Student: What is the starting design, and how does it sit? The target is a DUF3892 domain-containing protein from Paraburkholderia: MEDRWADYLIYEARFDATQTRIIRLRLAIDNGIAVDESGEYLRQDVVSAIKSGSTFATVFQDPGTGDWTFGHQVFLAAVNGVEYVKIGESASEKDDLGDTPSF
The binder is a nanobody, numbered sequentially along its chain: QVQLVESGGGLVQAGGSLRLSCAASGYTDSINVMGWFRQAPGKEREGVAAMFSRSGMRLYADSVKGRFTISRDKGKNTVYLQMDSLKPEDTATYYCAALVVTAGGSREQQWGQGTQVTVSS

Here is the predicted structure of the unmutated complex.
């Protein structure tokens, strides 16, 4: 876990049919995720925000308590010259958000 | 600016409890997130628990989930960390931290002085 809190928290992700590329993400921020009509963001929005210095992390909600657990910092990584959205140190040629729930 | 003052650290036996407090003063309306980090000797500082100011959302490290509870006193800009079922591996300096958003939109982390928690076996 890093020395600072993430700016945006990813709590659900939708991948394409092959499970290799993020299509959409649901984000939590302070004041909740109330704000666009779906609370959904495109992959390109997240990539652009990371490149501009915003930080992202995955989070998991406990259905019993409603509390959240910090997952992993999200970053951009190049694998064989192609840029992917990842947590952890994975050499796979795909976006990877670990166990983040789908929607 | 925001100033953070921690209290409540100490020595406790394994299985025991402590409650940490952090009082914020200054431009507290600019605080987006308040919470706790900890650092053990020879280890990197890690996040422990956080409370988002407006939503009240609570976020925990997996290692403390179920044992630690963050809470706040809305009237005093104070957050608390109730630490139950303490283990020797919880021994660390605990730092209060606040993520502050400035008028220009910059995000800055502000830190308290730290308070020592020592859990004996």
């Amino acid at each position: 876990m890093e020395d600072r809190w993430a700016d945006y928290l990813i709590y659900e992700a939708r991948f394409d049919a092959t499970q290799t590329r993020i299509i959409r993400l649901r984000l939590a921020i302070d004041n909740g995720i109330a704000v666009d009509e779906s609370g959904e963001y495109l992959r390109q929005d997240v990539v652009s925000a990371i490149k501009s210095g915003s930080t992202f992390a995955t989070v998991f909600q406990d259905p019993g308590t409603g509390d959240w657990t910090f997952g992993h910092q999200v970053f951009l990584a190049a694998v064989n010259g192609v840029e992917y959205v990842k947590i952890g140190e994975s050499a796979s040629e795909k976006d990877d958000l670990g166990d983040t729930p789908s929607f | 600016q925001v100033q953070l003052v921690e209290s409540g650290g100490g020595l406790v036996q394994a299985g025991g409890s402590l409650r940490l407090s952090c009082a914020a003063s200054g431009y507290t309306d600019s605080i987006n997130v308040m919470g706790w980090f900890r650092q053990a000797p020879g280890k990197e500082r890690e996040g422990v628990a956080a409370m988002f100011s407006r939503s009240g959302m609570r976020l925990y490290a997996d290692s403390v989930k179920g044992r630690f509870t963050i809470s706040r006193d809305k009237g005093k800009n104070t957050v608390y960390l109730q630490m139950d079922s303490l283990k020797p591996e919880d021994t660390a300096t605990y730092y209060c931290a606040a993520l502050v958003v400035t008028a220009g939109g910059s995000r800055e982390q502000q830190w308290g002085q730290g308070t020592q928690v020592t859990v004996s076996s």

Tutor: The structures and binding outcomes here are all computed estimates, not measurements. The binder's Val33, Phe37, Ala50 and Leu99 gather around target Trp5. Binder residues 58 to 60 run alongside target Trp68 to Phe70, sharing backbone hydrogen bonds, and its Arg45, Arg58 and Arg107 form salt bridges with target Asp3, Asp67 and Asp7, respectively.

Student: What does the swap N32L do in CDR1?

Tutor: Predicted affinity is higher, so this becomes the working design. Asn32 only grazes target Asp30, whereas leucine rests against target Asn31 and Gly32, probably burying more surface.

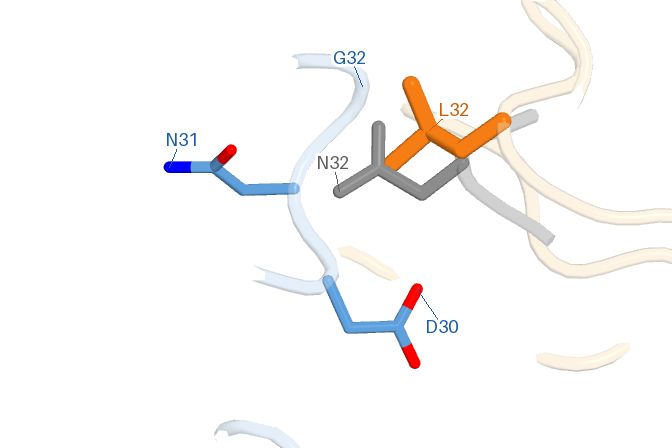
N32L near target Asp30, Asn31 and Gly32, with the old side chain gray, the new one orange and the target blue. Only one of the repeated predictions is pictured each time, with dashes for its possible hydrogen bonds; the description keeps to bonds found in a majority of the models.

Student: And L59Y, in CDR2?

Tutor: This mutant is predicted to bind much more weakly. Leu59 nestles against target Val59, Trp68 and Phe70, and with tyrosine no reliable pose emerges. That hydrophobic patch may not accommodate a large ring with a polar tip.

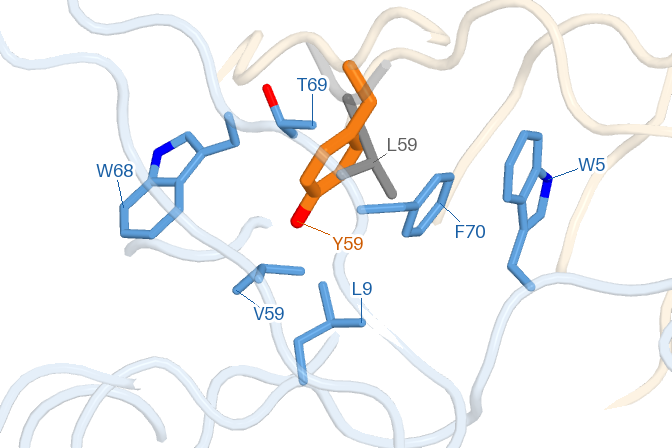
L59Y with target Val59, Trp68 and Phe70.

Student: What about F52S, in the same loop?

Tutor: Predicted affinity is about unchanged, so Phe52 stays. The ring leans on target Leu9, while serine hydrogen-bonds to target Asp30 instead. The polar gain may offset the lost packing.

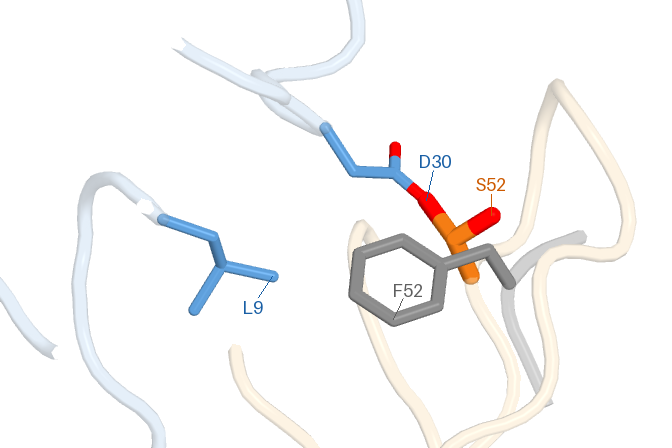
F52S with target Leu9 and Asp30.

Student: How does S55W fare nearby?

Tutor: Its predicted affinity is far lower. Ser55 has no lasting target contact, tryptophan only brushes target Asp30 and Val35, and binder Gln109 gains contact with target Trp5. These contacts don't explain the drop.

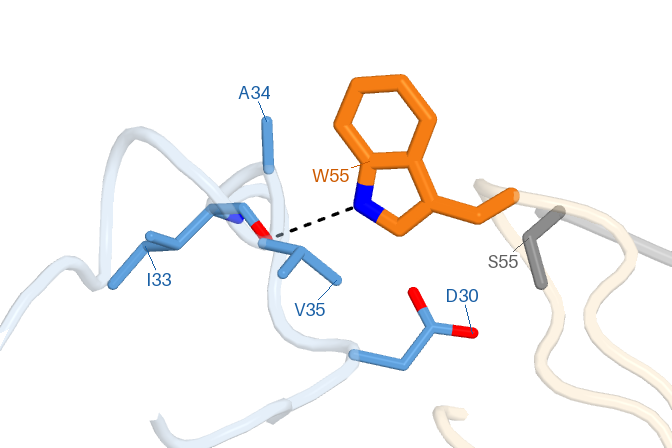
S55W with target Asp30, Ile33, Ala34 and Val35.

Student: Suppose L59I comes with R107N, in CDR3.

Tutor: The pair is predicted to bind more tightly, and both swaps join the working design. Isoleucine keeps leucine's hydrophobic partners and adds target Thr69. Asn107 trades arginine's salt bridge with target Asp7 for a hydrogen bond, loses target Asn31, and makes a backbone hydrogen bond with target Arg4. Binder Ser53 and Arg54 gain backbone hydrogen bonds with target Asp30, while Leu32 leaves target Asn31. Neither swap can be credited alone.

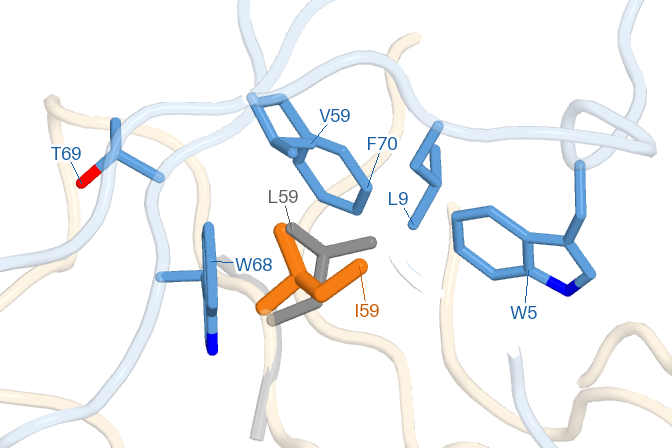
L59I with target Val59, Trp68, Thr69 and Phe70.

Student: Then I59Y with L99W?

Tutor: Predicted affinity is much lower. Ile59 fits the hydrophobic patch and CDR3's Leu99 lies against target Trp5, but the mutant has no dependable pose. Tyr59 is costly by itself, so this says little about Trp99.

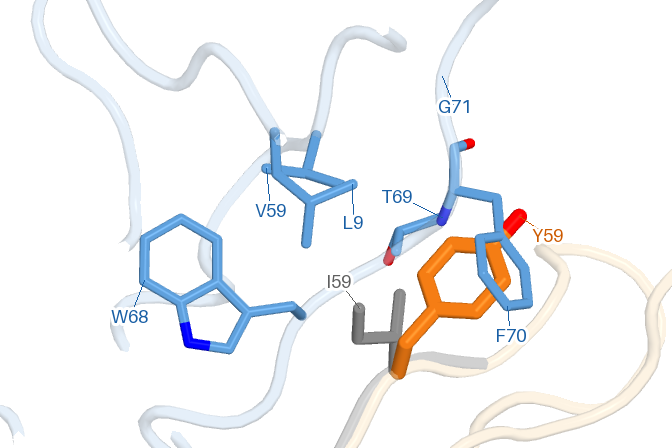
I59Y, laid onto the earlier design's pose, with target Val59, Trp68 and Phe70.

Student: What happens with M57Y in CDR2?

Tutor: It is predicted to bind more weakly. Methionine touches target Ala28 and Trp68, and tyrosine keeps only Trp68. Binder Phe52 gains target Ile29, but Ile59 loses target Val59 and Asn107 loses its bond with target Arg4. A flexible chain may fit here better than a rigid ring.

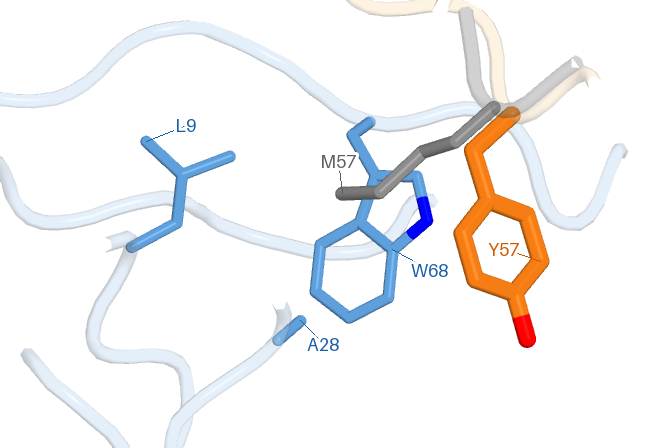
M57Y with target Leu9, Ala28 and Trp68.

Student: And A97I, at the base of CDR3?

Tutor: Predicted affinity ends up far lower. Ala97 makes a backbone hydrogen bond with target Trp5, which isoleucine replaces with packing. Binder Leu32 regains target Asn31, but Ser53 and Arg54 lose their bonds with target Asp30. The added bulk may push the partners out of alignment.

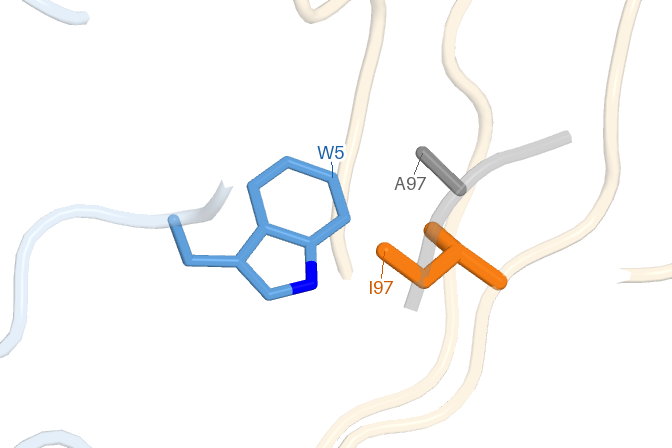
A97I with target Trp5.

Student: What about A97Y?

Tutor: This too is predicted to bind much more weakly. Tyrosine also trades the hydrogen bond for packing on target Trp5, and the pose moves. Binder Ile59 now reaches Trp5, Val33 leaves it, and Arg54 stops packing against target Asp30 and Asn31. Both results suggest little room at 97.

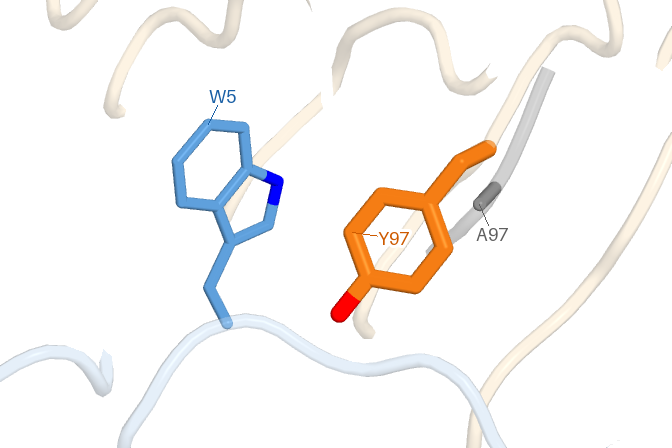
A97Y with target Trp5.

Student: How about L99F plus N107Y?

Tutor: Much lower predicted affinity results. Leu99 contacts target Trp5 and Asn107 bonds with target Arg4 and Asp7, whereas the mutant cannot be placed with confidence. Either ring could be crowding the interface.

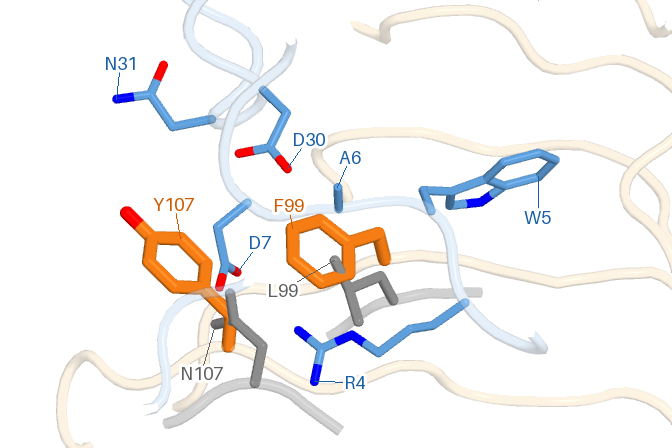
L99F and N107Y with target Arg4, Trp5 and Asp7.

Student: And L99I with E108V, also in CDR3?

Tutor: They are predicted to bind far more weakly. Isoleucine still meets target Trp5, and valine loses glutamate's faint contact with target Arg4. Binder Asp62 picks up target Thr69, but Ser53 and Arg54 let go of target Asp30. Branching at 99 or the lost charge at 108 might be responsible.

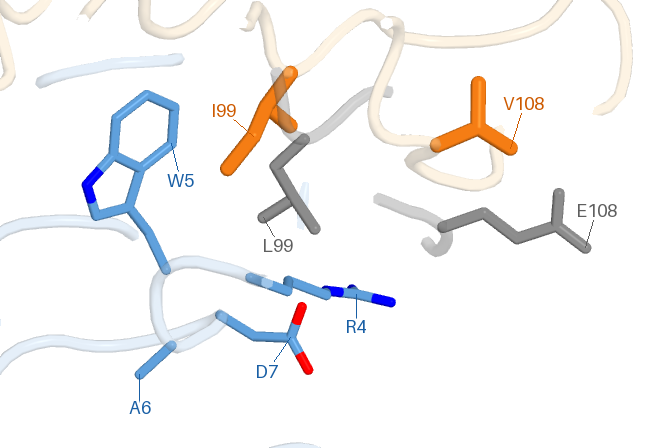
L99I and E108V with target Arg4, Trp5 and Asp7.

Student: What do G35S, in CDR1, and N107W do together?

Tutor: Predicted affinity is much lower. Gly35 just skims target Trp5 and Asn107 hydrogen-bonds to the target, but the mutant gives no trustworthy pose. Both swaps add bulk, and either could interfere.

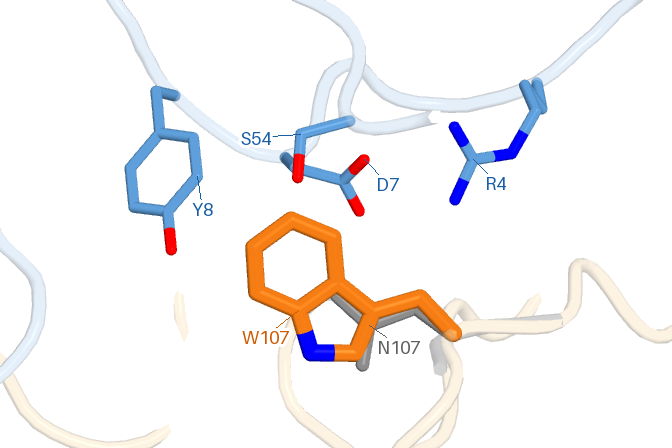
N107W, laid onto the earlier design's pose, with target Arg4, Asp7 and Tyr8.

Student: What about S106R in CDR3?

Tutor: Predicted affinity stays about level, and Ser106 is kept. Serine makes no consistent target contact, and arginine brings a positive charge near target Arg4, apparently at little cost.

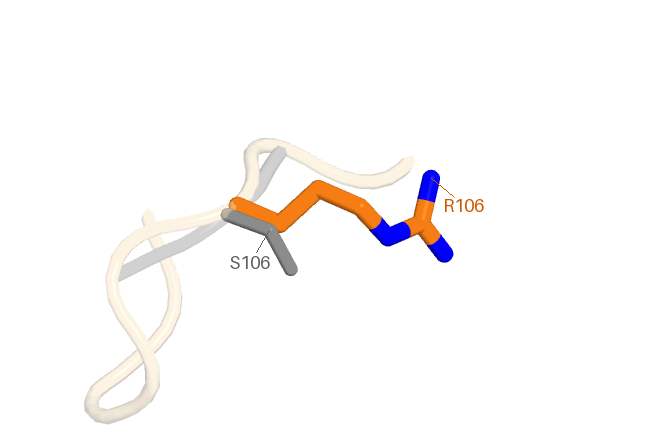
S106R, with no target residue close enough to be drawn.

Student: And A50W in CDR2?

Tutor: That mutant is predicted to bind much more weakly. Both side chains contact target Trp5 and Phe70, but with tryptophan the binder loses Arg45's salt bridge with target Asp3, Arg58's packing on target Asp67 and Ala97's bond with target Trp5. The large ring probably wedges the surfaces apart.

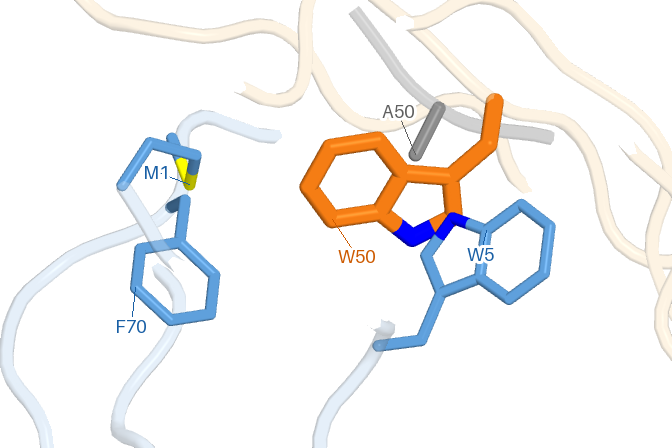
A50W with target Met1, Trp5 and Phe70.

Student: What if R54K, in CDR2, accompanies N107W?

Tutor: Predicted affinity is far lower. Arg54 engages target Asp30 and Asn31, and Asn107 target Arg4 and Asp7, while the mutant's pose is uncertain. Aromatics at 107 keep coinciding with large losses, though always alongside another swap.

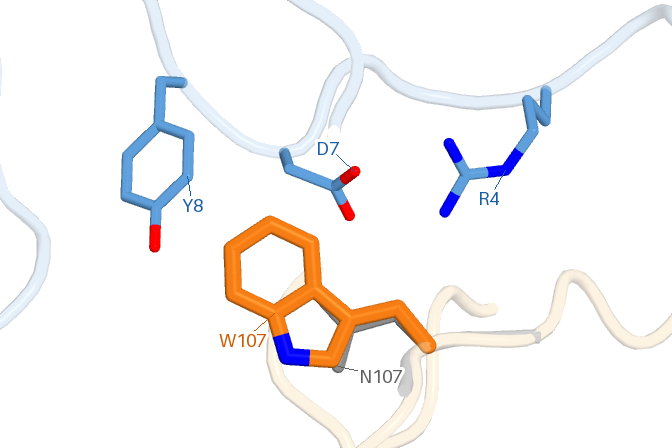
N107W, laid onto the earlier design's pose, with target Arg4, Asp7 and Tyr8.

Student: How about R58S, in CDR2, with A97V?

Tutor: The combination is predicted to bind far more weakly. No credible pose remains. Serine cannot supply Arg58's salt bridge with target Asp67, and valine enlarges Ala97 beside target Trp5. Either could explain it.

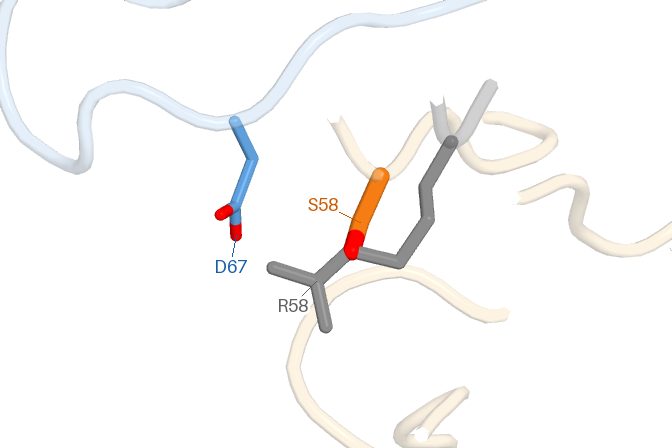
R58S with target Asp67.

Student: And F52L?

Tutor: Predicted affinity is higher, and the working design takes this swap. Phe52 contacts target Leu9 and Asp30, while leucine keeps Leu9 and exchanges Asp30 for target Ile29. That more hydrophobic pairing may outweigh the loss of binder Ser53's and Arg54's backbone bonds with Asp30 and of Arg54's contact with target Asn31.

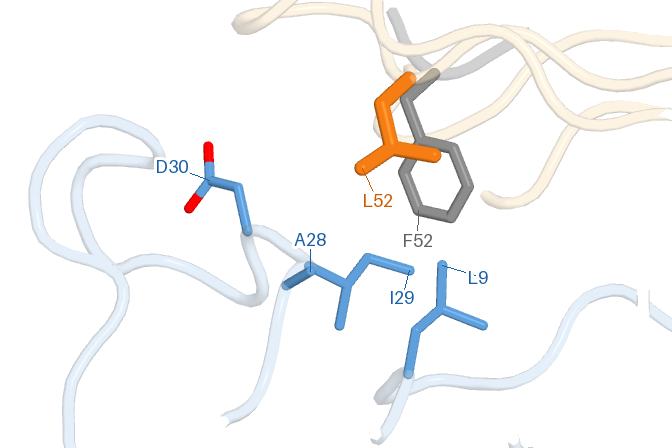
F52L with target Leu9, Ala28, Ile29 and Asp30.

Student: Which design is best overall?

Tutor: The one carrying N32L, F52L, L59I and R107N. It is predicted to bind much more tightly than the start, with a confidently modelled interface: QVQLVESGGGLVQAGGSLRLSCAASGYTDSILVMGWFRQAPGKEREGVAAMLSRSGMRIYADSVKGRFTISRDKGKNTVYLQMDSLKPEDTATYYCAALVVTAGGSNEQQWGQGTQVTVSS

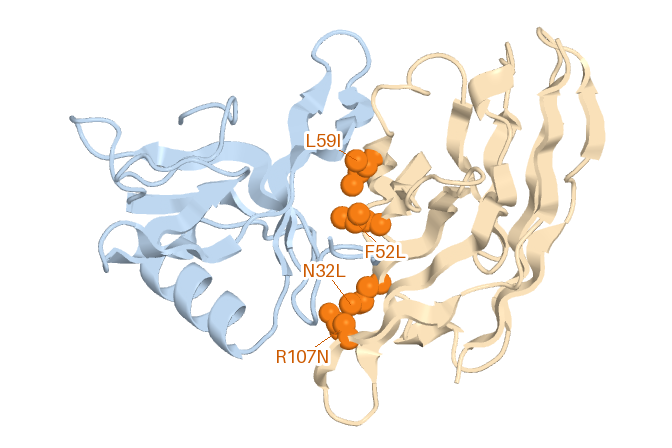
The final complex, target pale blue and binder pale orange, with side chains that differ from the start as orange spheres.

Student: So what does this target want?

Tutor: The predictions favor a close fit around target Trp5, with small binder residues at Ala50 and Ala97 and hydrophobic ones at Val33, Phe37 and Leu99. They favor aliphatic side chains on the other nonpolar patches: Ile59 against target Val59, Trp68 and Phe70, Leu52 against target Leu9 and Ile29, and Met57 against target Ala28 and Trp68. Leu32 is favored too, though it has no steady contact in the final model.

Around these, the best design pairs the backbones of Arg58 and Tyr60 with the target's strand, and Asn107 hydrogen-bonds with target Arg4 and Asp7. Its Arg45, Arg54, Arg58 and Lys65 form salt bridges with target Asp3, Asp30, Asp67 and Asp62, respectively. The predictions argue against extra bulk at binder positions 50 and 97, tryptophan at 55, tyrosine at 57 or 59 and, less certainly, aromatics at 99 and 107.